The target was a transposase from Cyanophyceae, or possibly a single domain of that protein.

Target sequence: MSEATLSISITELIPMLTAIAERNWEKFKEVEKQFVTKHGVEAWEEFFAFRLKPALDKDSDRWLLIQWCSQGIKSIKTVA

The site was largely helical, combining aromatic and aliphatic side chains with charged ones, and it extended into an adjoining loop. The binder was a nanobody of 120 residues.

Starting sequence: QLQLVESGGGLVQAGGSMRLSCAASGTISDYSFGWHRQAPGKQRELVARIAGDIAVYDDSVKGRFTISRDNTKNTVYLQMNSLKVEDTAVYYCAAYDMRRGFFFPEPAYWGQGTQVTVSS

Structure prediction before any mutation:
């Protein structure tokens, strides 16, 4: 893995972890959109699987899944 | 490419129960699933979703419907209890690709639907 790849991973990871730590779904979606615009969907898929998901604690991972599953439901109460 | 086939629909009396199944043509572990329904003259609506051990429900069905999955059988289920006439609809299974992250909220694949009719 090159130093450029490591630098990109750190630069992109911090804002996503910050949004998740703040439990801020709208901020997370904006940072994800910026990543995809800059690097493309395939890069996002690799980054999500191999950098972001492994960095999450159990509570953050669960929170993220709840946010994702809640999209599209008109009248929602989140269940865990 | 994943193909989804719903089954288990039919006619049931109000207050009754029914279980829908959604059989997938391949491994389902990389997907989240949802059950949508479309009543006559209405827009299609998402009523339940599952990812891992997380399940989320629309308030109109909460406490009455249960979504579940069996990864060994590549099948997703919707258990519907205390059915009401307003639950009458075509029910669609949908798969959401978890590998693409949360940027893509729309389903990647849809089934053909199964009719559920609740008579009073």
């Amino acid at each position: 893995m090159s130093e450029a790849t490591l630098s990109i991973s750190i630069t992109e990871l911090i804002p996503m972890l910050t949004a998740i730590a703040e439990r801020n779904w709208e901020k997370f979606k904006e940072v994800e959109k910026q990543f995809v615009t800059k690097h493309g969907v395939e890069a996002w898929e690799e980054f999500f699987a191999f950098r972001l998901k492994p960095a999450l604690d159990k509570d953050s991972d669960r929170w993220l899944l709840i946010q994702w599953c809640s999209q599209g439901i008109k009248s929602i109460k989140t269940v865990a | 490419q994943l193909q989804l086939v719903e089954s288990g629909g039919g006619l049931v009396q109000a207050g009754g129960s029914m279980r829908l199944s959604c059989a997938a043509s391949g491994t389902i572990s990389d997907y989240s699933f949802g059950w949508h329904r479309q009543a006559p003259g209405k827009q299609r609506e998402l009523v339940a979703r599952i990812a891992g051990d997380i399940a989320v429900y629309d308030d109109s069905v909460k406490g009455r419907f249960t979504i579940s999955r069996d990864n060994t059988k590549n099948t997703v289920y919707l258990q519907m209890n205390s059915l009401k006439v307003e639950d009458t609809a075509v029910y669609y299974c949908a798969a959401y690709d978890m590998r693409r992250g949360f940027f893509f909220p729309e389903p990647a694949y849809w089934g053909q639907g199964t009719q559920v009719t609740v008579s009073s």

Numbering ran sequentially along each chain and followed no antibody scheme. All structures were modeled, so every effect on binding should be read as a prediction, not a measurement. Each candidate was made from, and compared with, the best design so far, called the reference.

The first candidate carried Y96M, replacing a CDR3 tyrosine that rested against the target's W68. When this mutation was introduced, the predicted complex was weaker. Methionine still met W68, and the binder's R49 even gained hydrogen bonds to the target backbone at C69 and Q71. A rigid aromatic ring probably suited the indole of W68 better than a flexible chain did.

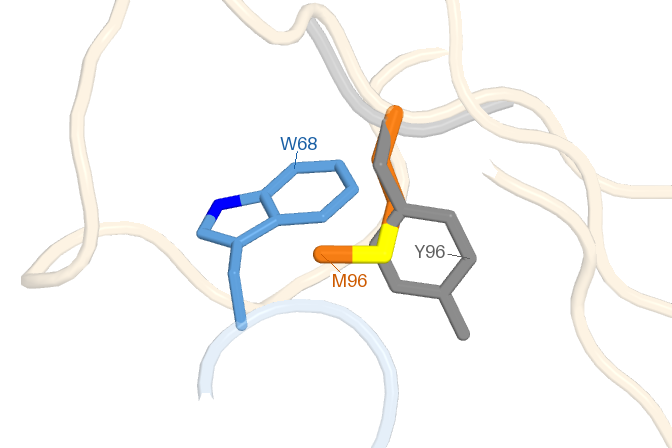
Y96M beside target W68, with the old side chain in gray, the new one in orange and the target residue in blue. Throughout, dashed lines are the polar contacts of just the one model drawn; some don't hold up in repeat predictions, and the text doesn't count them.

G101R and F103W came together in CDR3. The glycine had only grazed target W44 and W68, while the phenylalanine lay against E32, K33 and V36 and hydrogen-bonded to E32 through its backbone. The computed outcome was a more stable complex, and this candidate became the reference. R101 reached target F48, L65 and W68, and W103 met K29, E32 and K33, keeping the backbone bond. Between them, the binder's F102 gave up packing with F48, L64 and W68 for contact with V36 and a backbone hydrogen bond to W68. Both larger side chains plausibly covered more surface, but this comparison could not divide the credit.

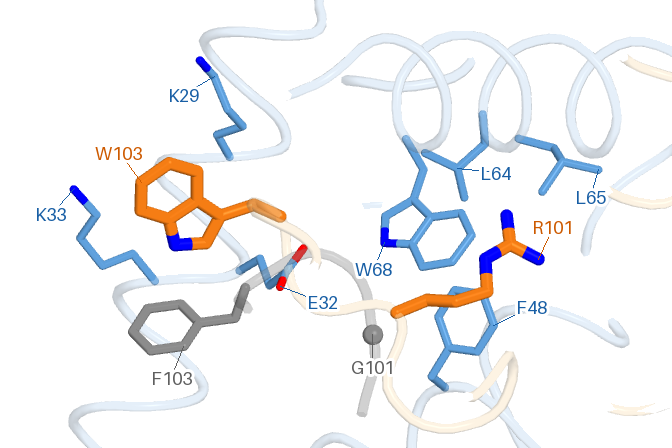
G101R and F103W among target K29, E32, K33, F48, L65 and W68.

R101S shortened the arginine that now lay along target F48, L65 and W68. The verdict was reduced predicted binding. Serine retained only W68, and the binder also lost the hydrogen bonds from R49 to target C69 and from F102 to W68, along with the contact of its P105 with W68. Serine seemed too short to span this hydrophobic patch.

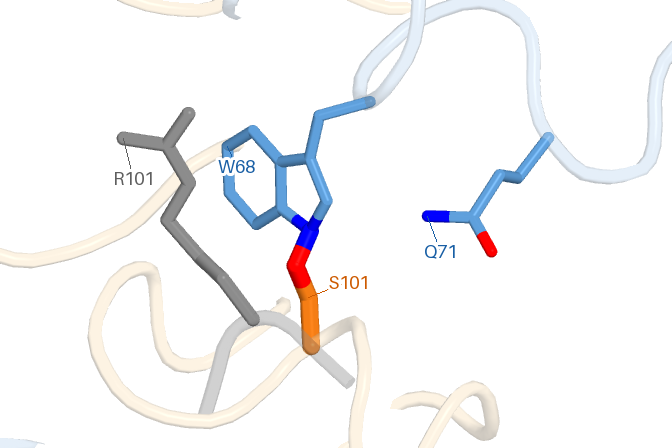
R101S near target W68 and Q71, with the old binder laid onto the new pose.

R101E reversed the charge of the same arginine beside target F48, L65 and W68. With this mutation, the modeled complex seemed far more loosely bound. Glutamate left the patch for target V41, and the same neighboring contacts disappeared as with serine. A carboxylate is costly to bury and, unlike arginine, poorly matched to aromatic faces, which may explain the larger penalty.

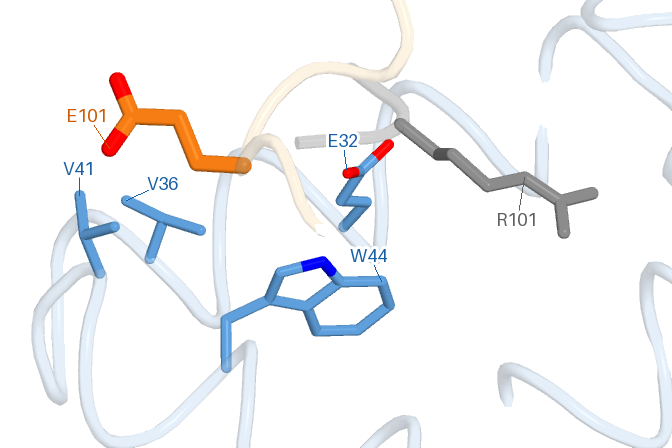
R101E near target E32, V36, V41 and W44, with the old binder laid onto the new pose.

F102L altered the adjacent CDR3 residue, whose ring touched target V36 and W44. With leucine there, the binder was predicted to grip the target about as well, and the reference stayed unchanged. L102 lay against target V41 and W44 and preserved the backbone hydrogen bond to W68. An aliphatic side chain could apparently stand in for the ring.

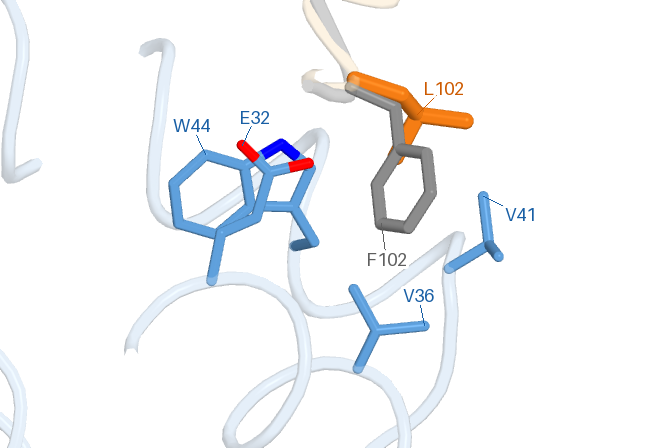
F102L with target E32, V36, V41 and W44.

In CDR1, S32G removed a small side chain that touched target W68. This variant was expected to associate with the target about as readily as the reference, and it was not carried forward. Glycine made no lasting contact, which suggested that the serine had contributed little on balance.

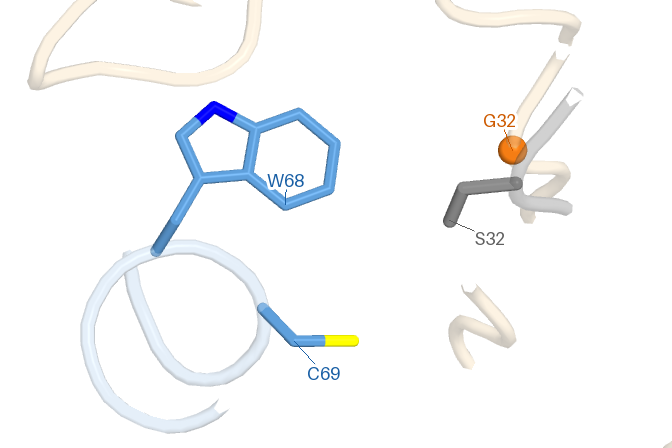
S32G beside target W68 and C69.

R49W replaced a CDR2 arginine that lay against target W68 and C69 and hydrogen-bonded to the backbone of both. When tryptophan was introduced, the predicted complex was far weaker. The model offered no reliable placement, so new contacts could not be assigned. A broad, rigid indole probably could neither fit the same space nor reproduce arginine's bonds to backbone carbonyls.

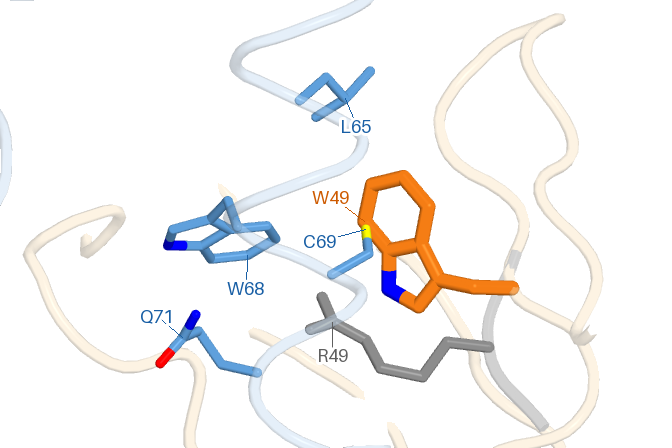
R49W with target L65, W68, C69 and Q71.

The next candidate combined D97T and R100P in CDR3. The aspartate had merely brushed target W68, whereas the arginine leaned on E45 and formed a salt bridge with it. The pair was computed to destabilize the complex. T97 remained marginal, while P100 met target F48 and made a backbone hydrogen bond to W44. The binder's R99 took over the bridge to E45, but its R101 lost target F48, and its R49 lost packing with W68 and the bond to C69. Proline may have reshaped the loop, although neither mutation was tested alone.

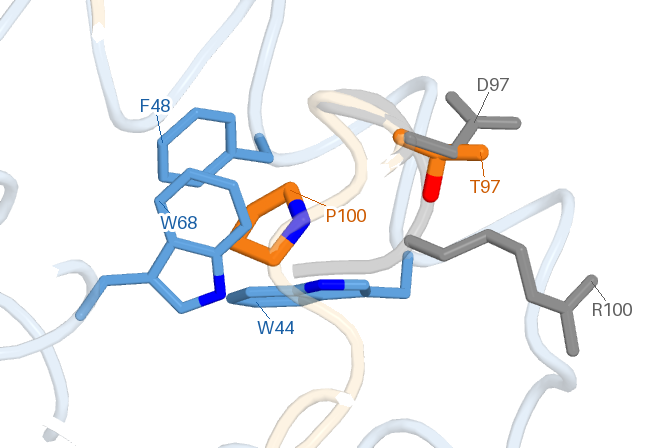
D97T and R100P near target W44, F48 and W68, with the old binder laid onto the new pose.

R100F changed only the arginine paired with target E45. The predicted verdict was reduced binding. Phenylalanine touched target V41 and E45 but could form no salt bridge, and the binder's R49 lost its bond to C69. A long cationic side chain seemed a better neighbor for this glutamate than a nonpolar ring.

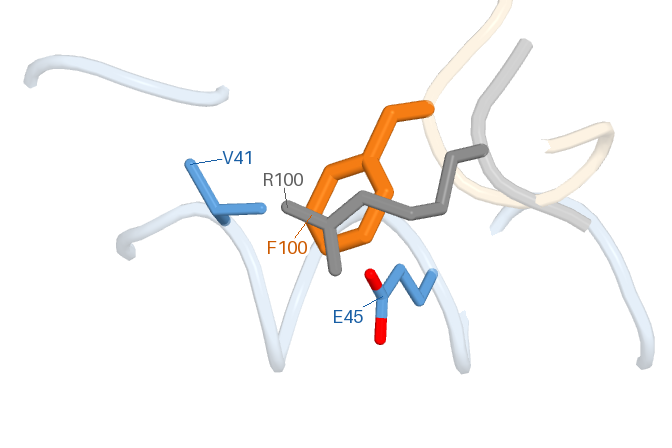
R100F beside target V41 and E45.

R101M put a long, uncharged side chain in place of the arginine on target F48, L65 and W68. With methionine, the modeled complex seemed more loosely bound. M101 kept F48 and W68 and added a backbone hydrogen bond to W68, but it lost L65. The binder's F102 shifted toward target F48 and lost its own bond to W68, and R49 again lost its bond to C69. Length and hydrophobicity appeared insufficient, hinting that arginine's flat, cationic tip mattered near the aromatic rings.

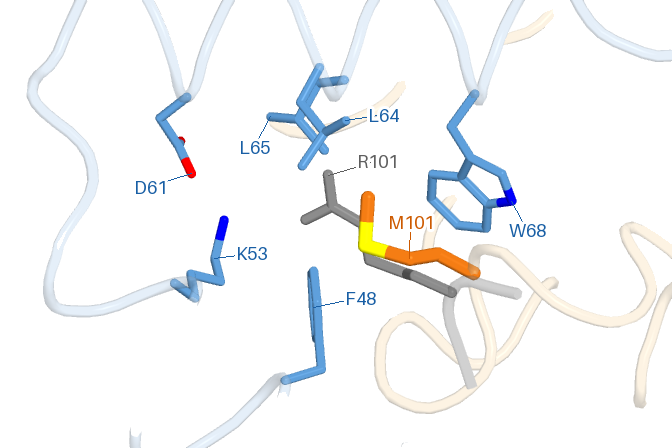
R101M among target F48, L64, L65 and W68.

G52E added a side chain at a CDR2 position that had no consistent contact with the target. With glutamate, the binder was predicted to grip better, and this candidate became the reference. E52 settled against target L65, while the binder's A51 gained contact with W68 and C69, and its V56 with S70. No new salt bridge appeared, so the benefit more likely came from closer seating of CDR2 than from charge pairing.

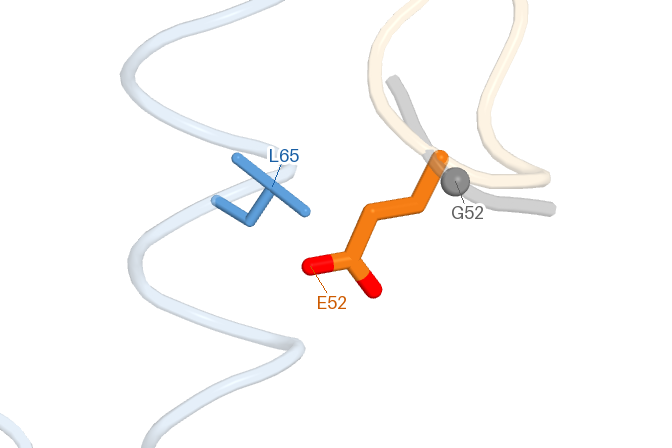
G52E beside target L65.

S32A removed the hydroxyl from the CDR1 serine next to target W68. The variant was expected to associate more readily than the reference, and it took over that role. Alanine still touched W68, and the salt bridge between the binder's R100 and target E45 was lost, so the contacts alone did not explain the gain. A methyl group may have offered the indole a nonpolar surface that neither serine nor glycine supplied as well.

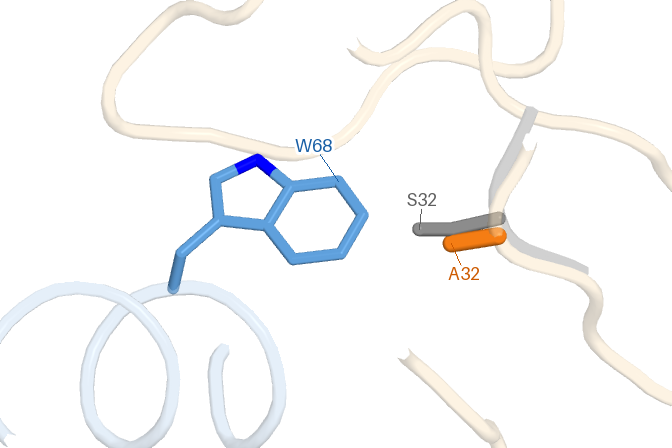
S32A beside target W68.

W103F restored the starting residue in place of a CDR3 tryptophan that now touched target W25, K29, E32 and K33. When phenylalanine was reintroduced, the computed complex was weaker. The backbone hydrogen bond to E32 survived, but the smaller ring packed only against V36. This single mutation supported a contribution from the tryptophan itself, probably because its indole covered more of the helix.

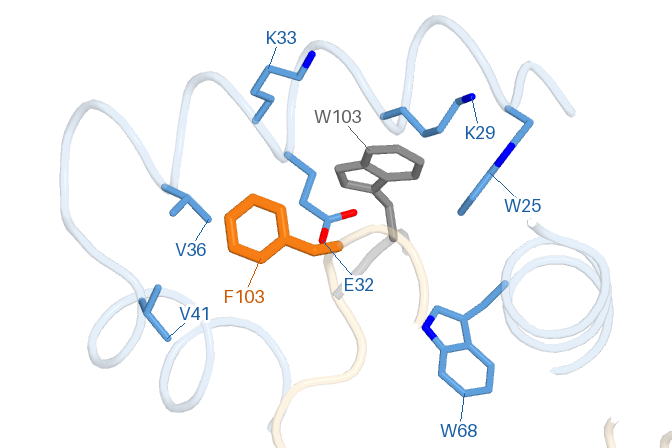
W103F among target W25, K29, E32, K33 and V36.

A32F in CDR1 was paired with Y57M in CDR2. The alanine had sat against target W68, and the tyrosine had only skimmed I73. The predicted outcome was a less stable complex. F32 reached target L65 as well as W68, while M57 stayed at the fringe near I73 and S75. The binder's R100 regained its salt bridge, but its M98 lost contact with W68. Crowding by the new ring was a plausible cause, though a cost from Y57M could not be excluded.

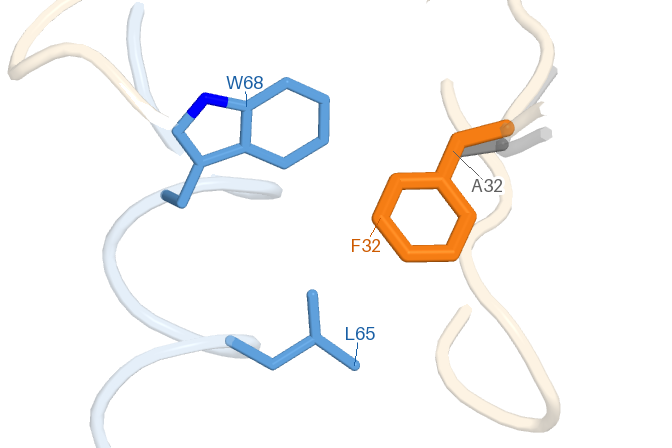
A32F with target L65 and W68.

R101S was then tried in the updated reference, where the arginine lay against target F48 and W68 and made a backbone hydrogen bond to W44. The verdict was greatly reduced predicted binding. Serine made only glancing contact with W44 and W68. The changes in CDR1 and CDR2 had apparently not relieved the need for a long side chain here.

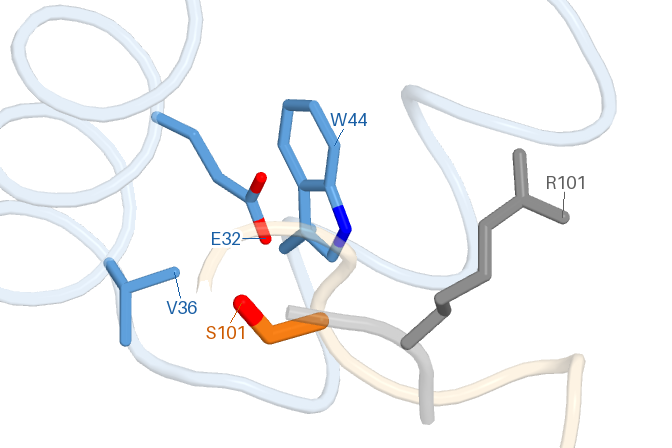
R101S near target E32, V36 and W44, with the old binder laid onto the new pose.

R101Q and W103F together replaced the arginine on target F48 and W68 and the tryptophan on W25, K29, E32 and K33. With both mutations, the modeled complex seemed far more loosely bound. Q101 scarcely reached target W44 and W68. F103 made backbone hydrogen bonds to E32 and Q71 but packed only against E32, and the binder's R100 came away from target E45. Since W103F alone had cost less, glutamine probably added to the loss, being shorter than arginine and uncharged.

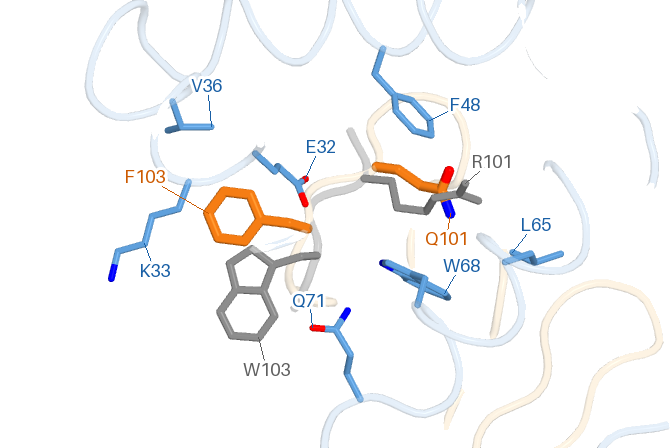
R101Q and W103F among target E32, K33, F48, W68 and Q71.

The best design of the series carried S32A, G52E, G101R and F103W. It ranked far above the start in predicted binding, and its interface was modeled with confidence.

Final sequence: QLQLVESGGGLVQAGGSMRLSCAASGTISDYAFGWHRQAPGKQRELVARIAEDIAVYDDSVKGRFTISRDNTKNTVYLQMNSLKVEDTAVYYCAAYDMRRRFWFPEPAYWGQGTQVTVSS

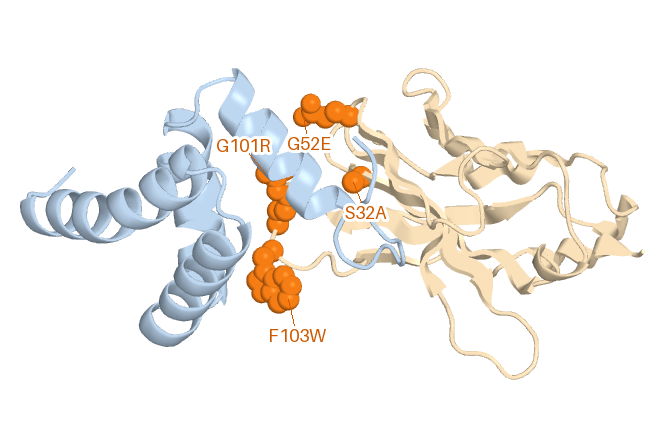
The whole final complex, with the target in pale blue, the binder in pale orange and the side chains changed by S32A, G52E, G101R and F103W as orange spheres.

Overall, the predictions favored a binder that surrounded target W68, here with A32, R49, A51, Y96, M98, R101 and P105. Within that group they preferred a small nonpolar residue at 32, tyrosine over methionine at 96, arginine at 49 to bond with the target backbone, and arginine at 101 to lie against F48 and W68. Elsewhere in CDR3, they favored tryptophan at 103 along the target helix from W25 to K33, and arginine at 100 near target E45, although its salt bridge was dispensable. Position 102 accepted either phenylalanine or leucine. In CDR2, glutamate was preferred to glycine at 52 beside target L65, while the unvaried D53 paired with target R62, and I54 and V56 covered the surface from there to I73.

The predictions argued most strongly against tryptophan at binder position 49 and against a short or acidic residue at 101, where even methionine fell short. They also disfavored phenylalanine at 100 or 103 and, less certainly because each came with another mutation, proline at 100 and a bulky ring at 32.